# A nanobody against a bacterial SET domain methyltransferase

The target was a bacterial SET domain-containing protein-lysine N-methyltransferase: MQRESDSYLTPKAESRRKPNGQMGIFAREPIARDEIVAVWGGEILTRAELEQLPERYQQYTMQVEEDFFLGGLGEDATNYFNHSCDPNVGLEGQMVLRALRNIAPEEEICFDYATCDGSAYDEFECHCGAPSCRKRVTGNDWRIPELWEKYRGYFLPYLQRRIDRLKP

The starting binder was a nanobody (VHH): QLQLVESGGGLVQAGGSLRLSCTASGSRNTMGWFRQGPGKEREFVAVIRLSDGKLYYVDSVKGRFTISRDNAKNTLYLQMNSLKSEDTAVYYCAAADEYYTYYAYWGKGTRVTVSS

This is the structural model for those sequences.
Amino acid sequence: MQRESDSYLTPKAESRRKPNGQMGIFAREPIARDEIVAVWGGEILTRAELEQLPERYQQYTMQVEEDFFLGGLGEDATNYFNHSCDPNVGLEGQMVLRALRNIAPEEEICFDYATCDGSAYDEFECHCGAPSCRKRVTGNDWRIPELWEKYRGYFLPYLQRRIDRLKP
Amino acid sequence: QLQLVESGGGLVQAGGSLRLSCTASGSRNTMGWFRQGPGKEREFVAVIRLSDGKLYYVDSVKGRFTISRDNAKNTLYLQMNSLKSEDTAVYYCAAADEYYTYYAYWGKGTRVTVSS
């Protein structure tokens, strides 16, 4: 692995191209509950800077505050974590992906984008296949009360502050 | 909708053998066996990647369990030898979805009880 990466990915995982052409991150070994899977790094962008990126790079950003995004312009395997409505990793603190349960070999490693996305910059039809699938991923998913208990401790701080203001 | 039906579970004495079967209504590139013992989280037991035949086993069953597949019958097997009381669990057949996001298809399970 070259030293240009700003992020950590566990050697127990790797990027792969899926049959539909999309990239994803997959377990190549068992990963135990509570293991760190990834620690994200990269550049901090304002919203205006995000909008100035070529469109293909905008999809590799993650919202980290009301008007700030974490993004990388370099190649980094950690750019390929996909969304799932029944994820096997959670976003702990600001930048850590930690296993929520034991992850079997060959399993795709996904987190729920509701835990970081608070605006409409990356919305799409969801094909994750989970029984709990929301069918569409939006920048408003953080408002869904069932997710507050499901992802307790795994919402980014700025979203947790929004959630706390909604609770009676 | 991929359907998976397990069979072959039962009561067996320690040291004995059982063979589990999972009949599938279709094929997926990744299939496997999982188990959930009393008071434990579900764990993978054995996984096969059909495209290249790569096999995975949880360490506790290596050398004792063998996963295999009969492509003509769309049937996945788990041969369990030298069974131990720790192998007591409900065993589930599972398959990845078409997009390989996670194990999306599960059978209802078959119970294996290993008595001392």
């Amino acid at each position: 692995m070259q030293r240009e990466s700003d992020s950590y990915l566990t050697p127990k995982a790797e990027s792969r191209r899926k049959p539909n052409g999309q990239m994803g991150i997959f377990a190549r070994e068992p990963i135990a509950r509570d293991e760190i899977v990834a620690v994200w790094g990269g550049e901090i962008l304002t919203r205006a800077e995000l909008e100035q990126l070529p469109e293909r790079y905008q999809q590799y950003t993650m919202q980290v505050e009301e008007d700030f995004f974490l993004g990388g312009l370099g190649e980094d395997a950690t750019n390929y974590f996909n969304h799932s409505c029944d994820p096997n990793v959670g976003l702990e603190g600001q930048m850590v992906l930690r296993a929520l349960r034991n992850i079997a070999p060959e399993e795709e490693i996904c987190f729920d984008y509701a835990t970081c996305d608070g605006s409409a910059y990356d919305e799409f039809e969801c094909h994750c296949g989970a029984p709990s699938c929301r069918k569409r991923v939006t920048g408003n998913d953080w408002r869904i009360p069932e997710l507050w208990e499901k992802y307790r401790g795994y919402f980014l701080p700025y979203l947790q502050r929004r959630i706390d203001r909604l609770k009676p | 909708q991929l359907q998976l039906v397990e069979s072959g579970g039962g009561l067996v004495q320690a040291g004995g053998s059982l063979r589990l079967s999972c009949t599938a209504s279709g094929s997926r590139n990744t299939m496997g066996w999982f188990r959930q013992g009393p008071g434990k989280e579900r764990e993978f037991v054995a996984v096969i990647r059909l495209s290249d035949g790569k096999l995975y086993y949880v360490d506790s069953v290596k050398g004792r369990f063998t996963i295999s597949r009969d492509n003509a019958k769309n049937t996945l097997y788990l041969q369990m030898n030298s069974l131990k009381s720790e192998d007591t669990a409900v065993y589930y057949c599972a398959a990845a979805d078409e997009y390989y996001t996670y194990y999306a298809y599960w059978g209802k399970g078959t119970r294996v009880t290993v008595s001392s």

Residues are numbered sequentially along each chain, not by an antibody scheme. The site consisted mostly of target loops, including Ala104 to Glu108, His127 to Ala130, Pro19, Pro30 and Arg33, with Arg16 and Lys18 contributed by a strand. At the start, binder Thr30, Arg49 and Tyr56 surrounded target Glu106. The binder's framework residues Phe34 and Phe44 lay against target Ala104, its Glu41 paired with target Arg33, and its third hypervariable loop (CDR3) supplied several tyrosines.

All structures and outcomes here were computed by prediction, and none was measured in an assay. Each variant was built from and compared with the best design so far, called the template.

## CDR3 beside target Gly129

For this binder, Tyr102Arg was predicted to help binding. The tyrosine had rested on target Gly129 and hydrogen-bonded to the backbone there and at Ala130, whereas arginine kept only the bond to Gly129. A positive charge may suit this acidic neighborhood, but the contacts alone did not explain the gain. This variant became the template.

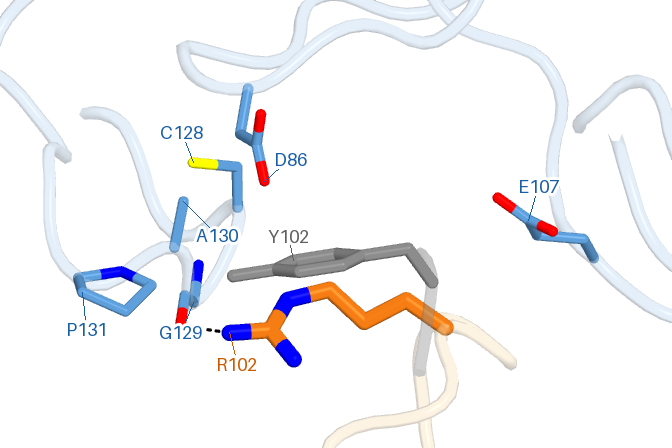
Tyr102Arg is shown with the old side chain gray, the new one orange, and target residues including Asp86, Gly129 and Ala130 blue. The close-ups each come from a single predicted structure, whose polar contacts are dashed; the discussion ignores those that don't recur across predictions.

## Around target Glu106

In models of the complex, the Arg49Lys variant bound less favorably than the template. Like arginine, lysine packed against target Glu106, formed a salt bridge with it and sat near the positive target Arg16. These matching contacts left the loss unexplained.

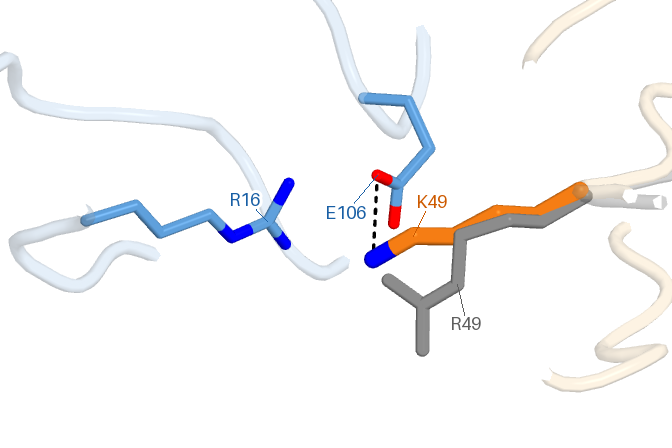
Arg49Lys is shown with target Arg16 and Glu106.

With Arg49Thr, predicted binding was essentially unaffected. Threonine still touched target Glu106 but gave up the salt bridge, and binder Lys54 was now the positive charge near target Arg16. The salt bridge therefore seemed dispensable, although the template kept Arg49.

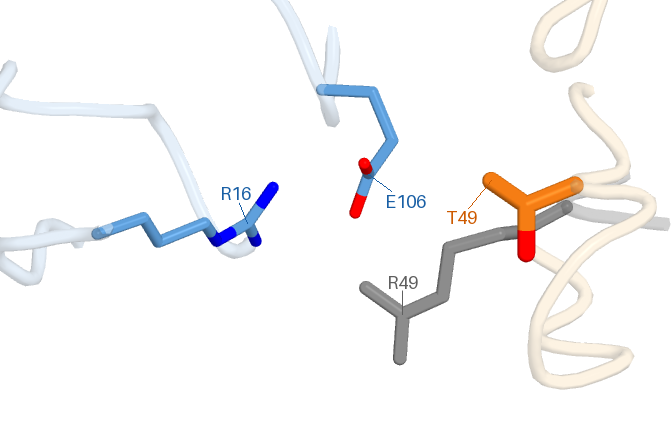
Arg49Thr is shown with target Arg16 and Glu106.

For Ala96Leu, the prediction was improved binding. Alanine, at the base of CDR3, had made no steady target contact, while leucine reached target Glu106, plausibly filling space beside the nonpolar stem of that side chain. Binder Tyr100 also gained packing against target Cys128 and Gly129, and binder Glu41 a hydrogen bond to the backbone of target Asn102. Leu96 was carried forward.

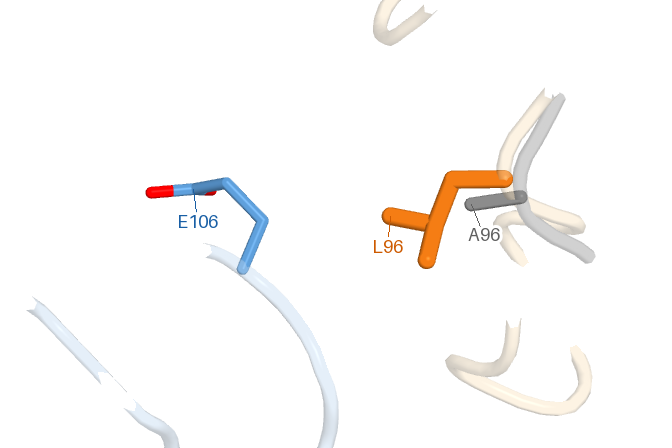
Ala96Leu is shown with target Glu106.

## CDR3 and its neighbors across the target loops

Together, Thr30His, Glu98Gln and Arg102Val were predicted to hinder binding greatly. His30 added a hydrogen bond to target Glu106, and Gln98 lost a glancing contact with target Pro19. In the current template, Arg102 formed a salt bridge with target Asp86 and lay against Ala130; valine only grazed target Arg101 and Glu107. Losing that charge pair may have mattered, but no substitution was tested separately.

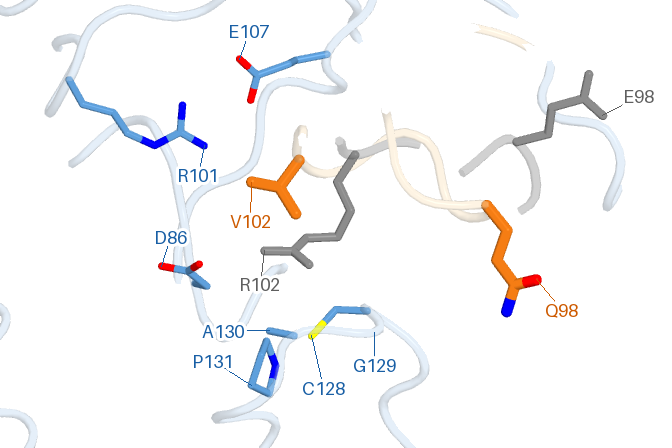
Arg102Val and Glu98Gln are shown with target residues including Asp86, Arg101 and Glu107.

In the modelled complex, the Tyr100Thr variant bound about as favorably as the template. Threonine lost the ring's contact with target His127 but still met Cys128 and Gly129, which apparently sufficed in this background. Tyr100 stayed.

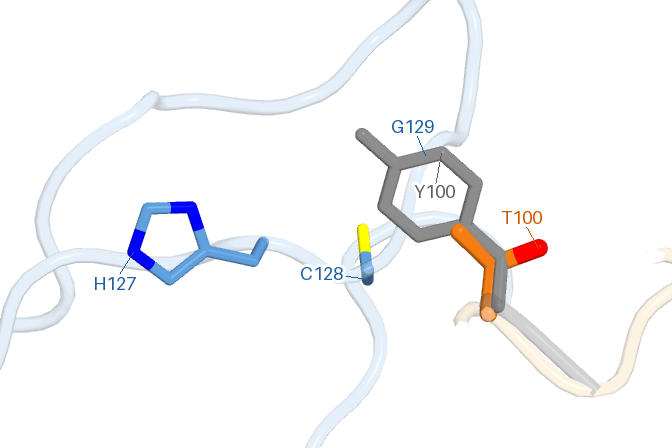
Tyr100Thr is shown with target His127, Cys128 and Gly129.

With Tyr100Ala, Thr101Val and Tyr103Phe, predicted binding suffered severely. Ala100 scarcely reached the target. Val101 kept the backbone-to-backbone hydrogen bond with target Glu108 but lost threonine's additional bond to that residue. Phe103 still lay against target Ala104 and Glu107, yet had no hydroxyl to bond to the Pro105 backbone. Lost packing and lost hydrogen bonds could both have contributed.

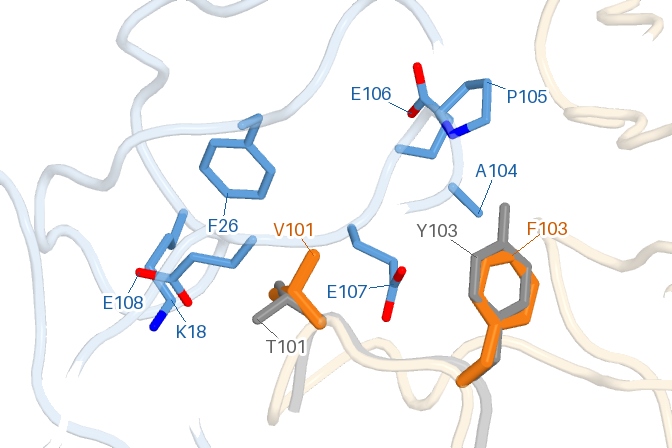
Thr101Val and Tyr103Phe are shown with target residues including Phe26, Pro105 and Glu108.

For Glu98Met, the computed verdict was weaker binding. Both side chains merely brushed target Pro19. Binder Glu41 lost its bond to target Asn102, but that had also happened in the neutral Tyr100Thr variant, so the cause was unclear.

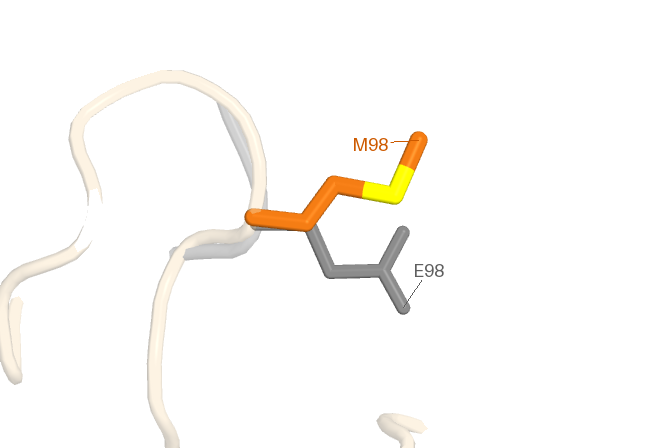
Glu98Met is shown with no target residue close enough to draw.

For this binder, combining Thr30Ile, Thr101Gly and Arg102Tyr was predicted to help binding. Ile30 lay against target Glu106 as threonine had. Gly101 gave up side-chain contacts with target Phe26 and Glu108 but preserved the backbone bond to Glu108. Tyr102 exchanged the salt bridge with target Asp86 for a hydrogen bond to the Gly129 backbone.

Isoleucine offers more nonpolar surface, and glycine allows backbone angles that other residues disfavor. Either might have improved the fit, but the gain belonged to the set as a whole. All three entered the template.

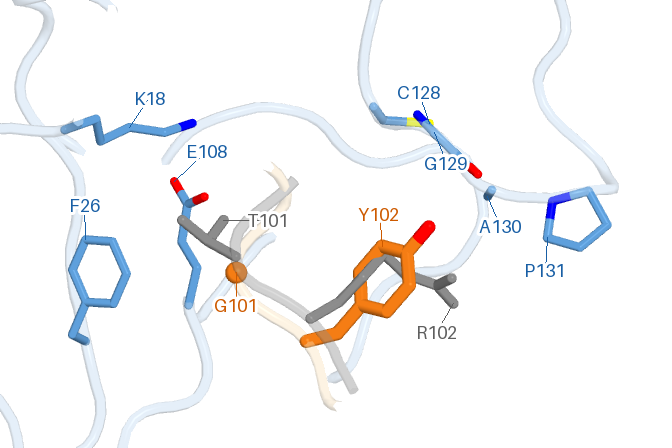
Thr101Gly and Arg102Tyr are shown with target residues including Phe26, Glu108 and Gly129.

## The target segment from Ala104 to Glu108

When modelled, the variant carrying Tyr56His, Gly101Asp and Tyr103Phe bound far less favorably than the template. It could not be placed reliably, so its contacts were unknown. In the template, Tyr56 had hydrogen-bonded to target Glu106, Gly101 to the backbone of target Glu108, and Tyr103 to that of target Pro105. Removing both hydroxyls while bringing an acid toward Glu108 was a plausible cause.

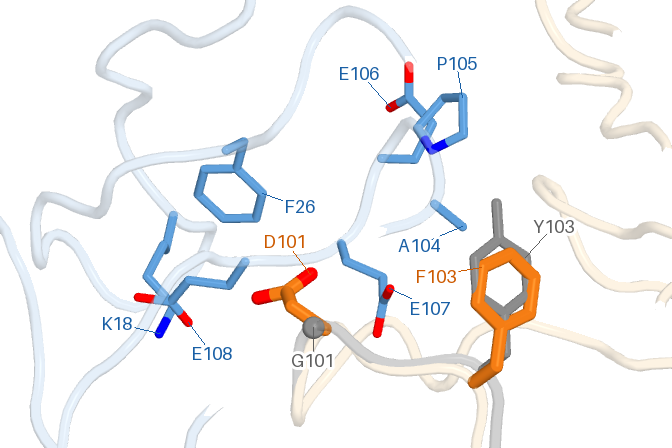
Gly101Asp and Tyr103Phe are shown with target residues including Pro105, Glu107 and Glu108.

With Arg49Lys, Leu96Val and Tyr103Ala, predicted binding fell sharply, again without a trustworthy placement. The first two shortened side chains that had touched target Glu106, and the third removed the ring that had covered target Ala104 and Glu107. Lys49 had been unfavorable alone in an earlier template, but each substitution's share here remained unknown.

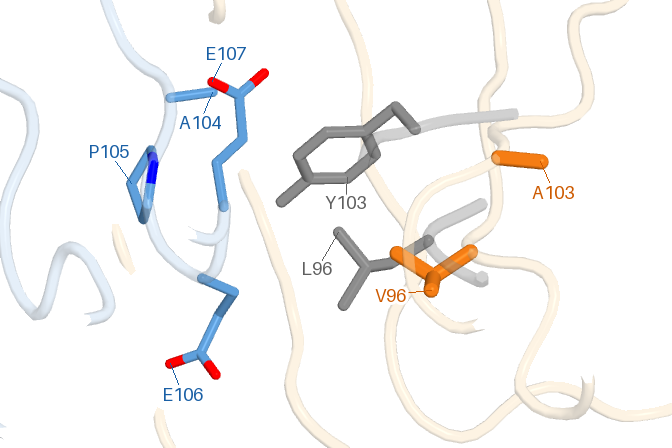
Tyr103Ala and Leu96Val are shown with target Ala104 to Glu107, the variant superimposed on the template's pose.

## CDR3 near target Cys128 and Pro19

For Tyr100Thr on the current template, the prediction was weakened binding. Tyrosine had touched target Cys128 and Gly129, but threonine now reached only Cys128, and binder Arg49 lost its packing against target Glu106. The same substitution had been neutral when it retained Gly129, which may explain the difference. Tolerance in one background need not transfer to another.

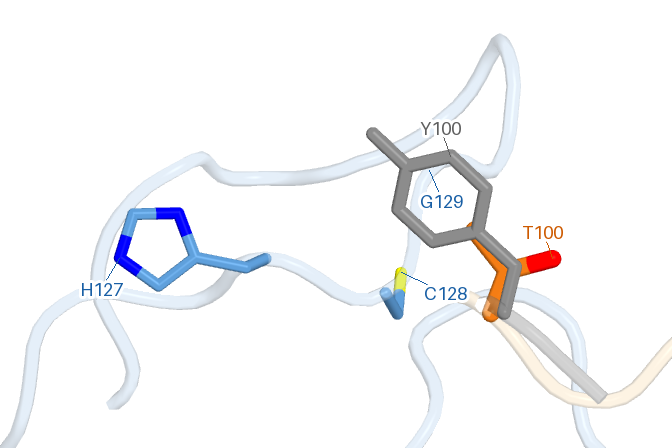
Tyr100Thr is shown beside target His127, Cys128 and Gly129.

Together, Ile30Thr, Tyr100Thr and Gly101Thr were predicted to hinder binding severely. Thr30 still met target Glu106, and Thr101 regained side-chain contacts with target Phe26 and Glu108. However, target Gly129 lost both its packing with binder position 100 and its hydrogen bond with binder Tyr102. The drop exceeded that for Tyr100Thr alone, suggesting that Ile30, Gly101 or both mattered in this background.

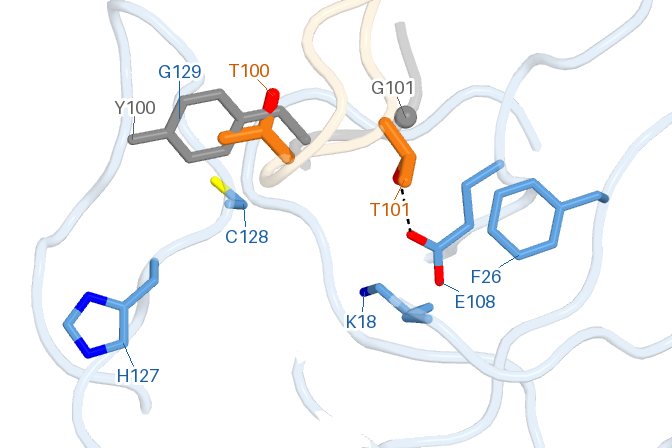
Gly101Thr and Tyr100Thr are shown with target residues including Phe26, Glu108 and Cys128.

In models of the complex, the Glu98Trp variant bound less favorably than the template. Tryptophan settled against target Pro19, which glutamate had only skimmed, and binder Tyr102 gained packing against target Gly129. Meanwhile, binder Arg49 lost packing against target Glu106. Since methionine had also been unfavorable, position 98 may prefer a charged side chain to a hydrophobic one.

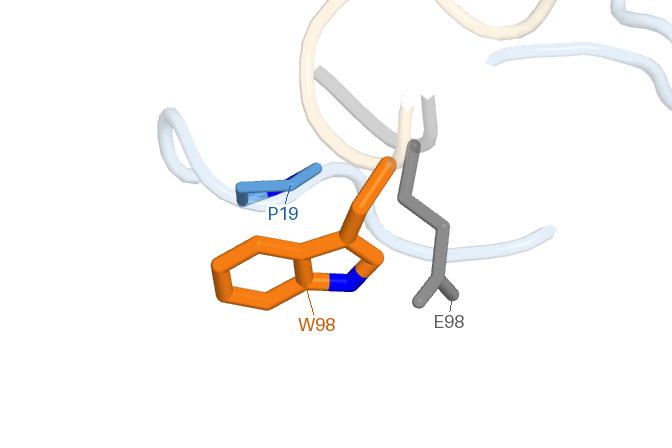
Glu98Trp is shown with target Pro19.

With Tyr100Trp, predicted binding suffered. The larger ring kept the contacts with target Cys128 and Gly129 and added His127. The contacts did not explain the loss, a reminder that touching more of the target need not improve a design.

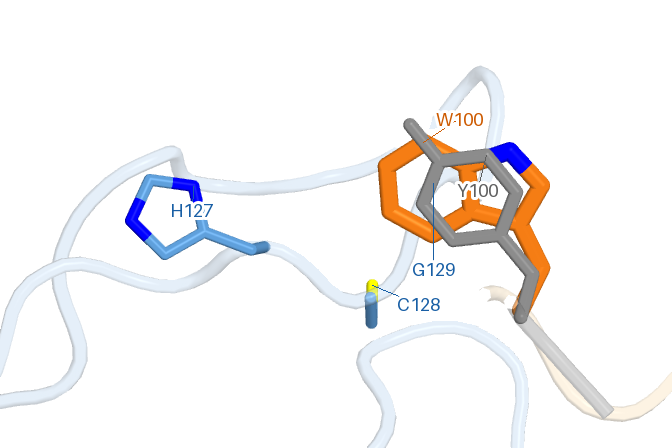
Tyr100Trp is shown with target His127, Cys128 and Gly129.

## Facing target Glu106 and Glu108

For Ile30Asp, the computed result was much weaker binding. Packing against target Glu106 gave way to a negative charge beside it. Binder Tyr56 also lost its packing and hydrogen bond with Glu106, meeting target Arg28 and Glu29 instead. Repulsion between the acids probably disturbed the surrounding cluster.

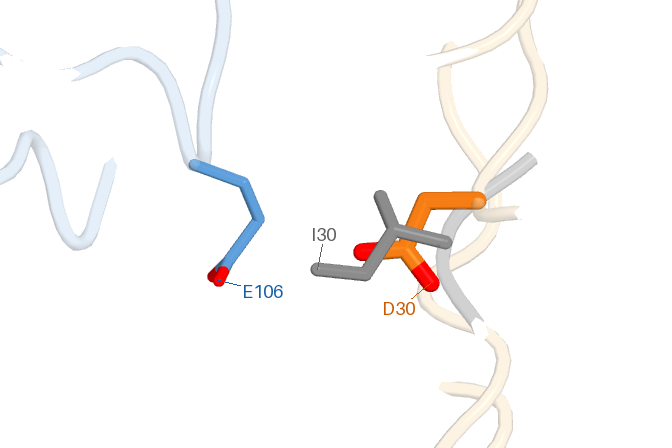
Ile30Asp is shown with target Glu106.

For this binder, Gly101Leu was predicted to hinder binding. Leucine preserved the backbone bond with target Glu108 and added packing against target Lys18 and Phe26. Glycine's small size or backbone freedom may have been worth more than those contacts, consistent with the poor showing of the variants that put aspartate or threonine in its place.

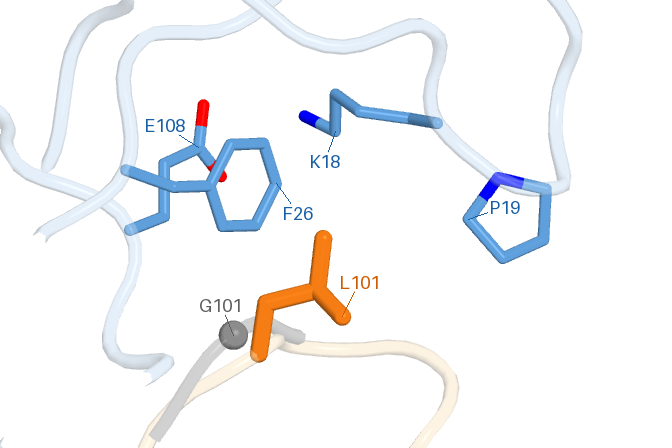
Gly101Leu is shown with target Lys18, Pro19, Phe26 and Glu108.

## The whole interface

The best design carried Thr30Ile, Ala96Leu and Thr101Gly, with position 102 back at its original tyrosine. It was predicted to bind far better than the start, and its interface was modelled with confidence.

Its sequence was: QLQLVESGGGLVQAGGSLRLSCTASGSRNIMGWFRQGPGKEREFVAVIRLSDGKLYYVDSVKGRFTISRDNAKNTLYLQMNSLKSEDTAVYYCAALDEYYGYYAYWGKGTRVTVSS

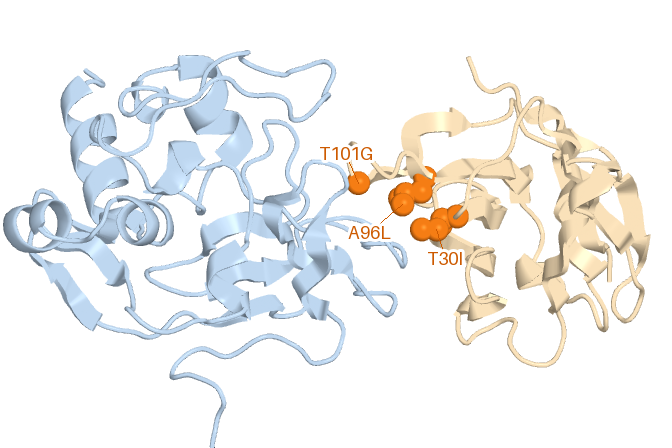
The final complex is shown with the target pale blue, the binder pale orange, and side chains that differ from the start as orange spheres.

The predictions favored enclosing target Glu106 with nonpolar binder side chains, Ile30 and Leu96, beside a hydrogen-bonding Tyr56. At binder position 49, arginine served and threonine was tolerated in an early template. The binder's Phe34, Phe44 and Glu41 supplied packing and a salt bridge but were never varied.

In CDR3, the favored arrangement had Tyr100 against target Cys128 and Gly129, Gly101 paired with the backbone of target Glu108, and Tyr102 and Tyr103 bonded to the target backbone at Gly129 and Pro105. Arginine also suited position 102 earlier, and the case for Tyr103 rested on combined substitutions.

The predictions argued most clearly against an acid at binder position 30. They also disfavored lysine at 49, methionine or tryptophan at 98, leucine at 101, and tryptophan or, in the final background, threonine at 100.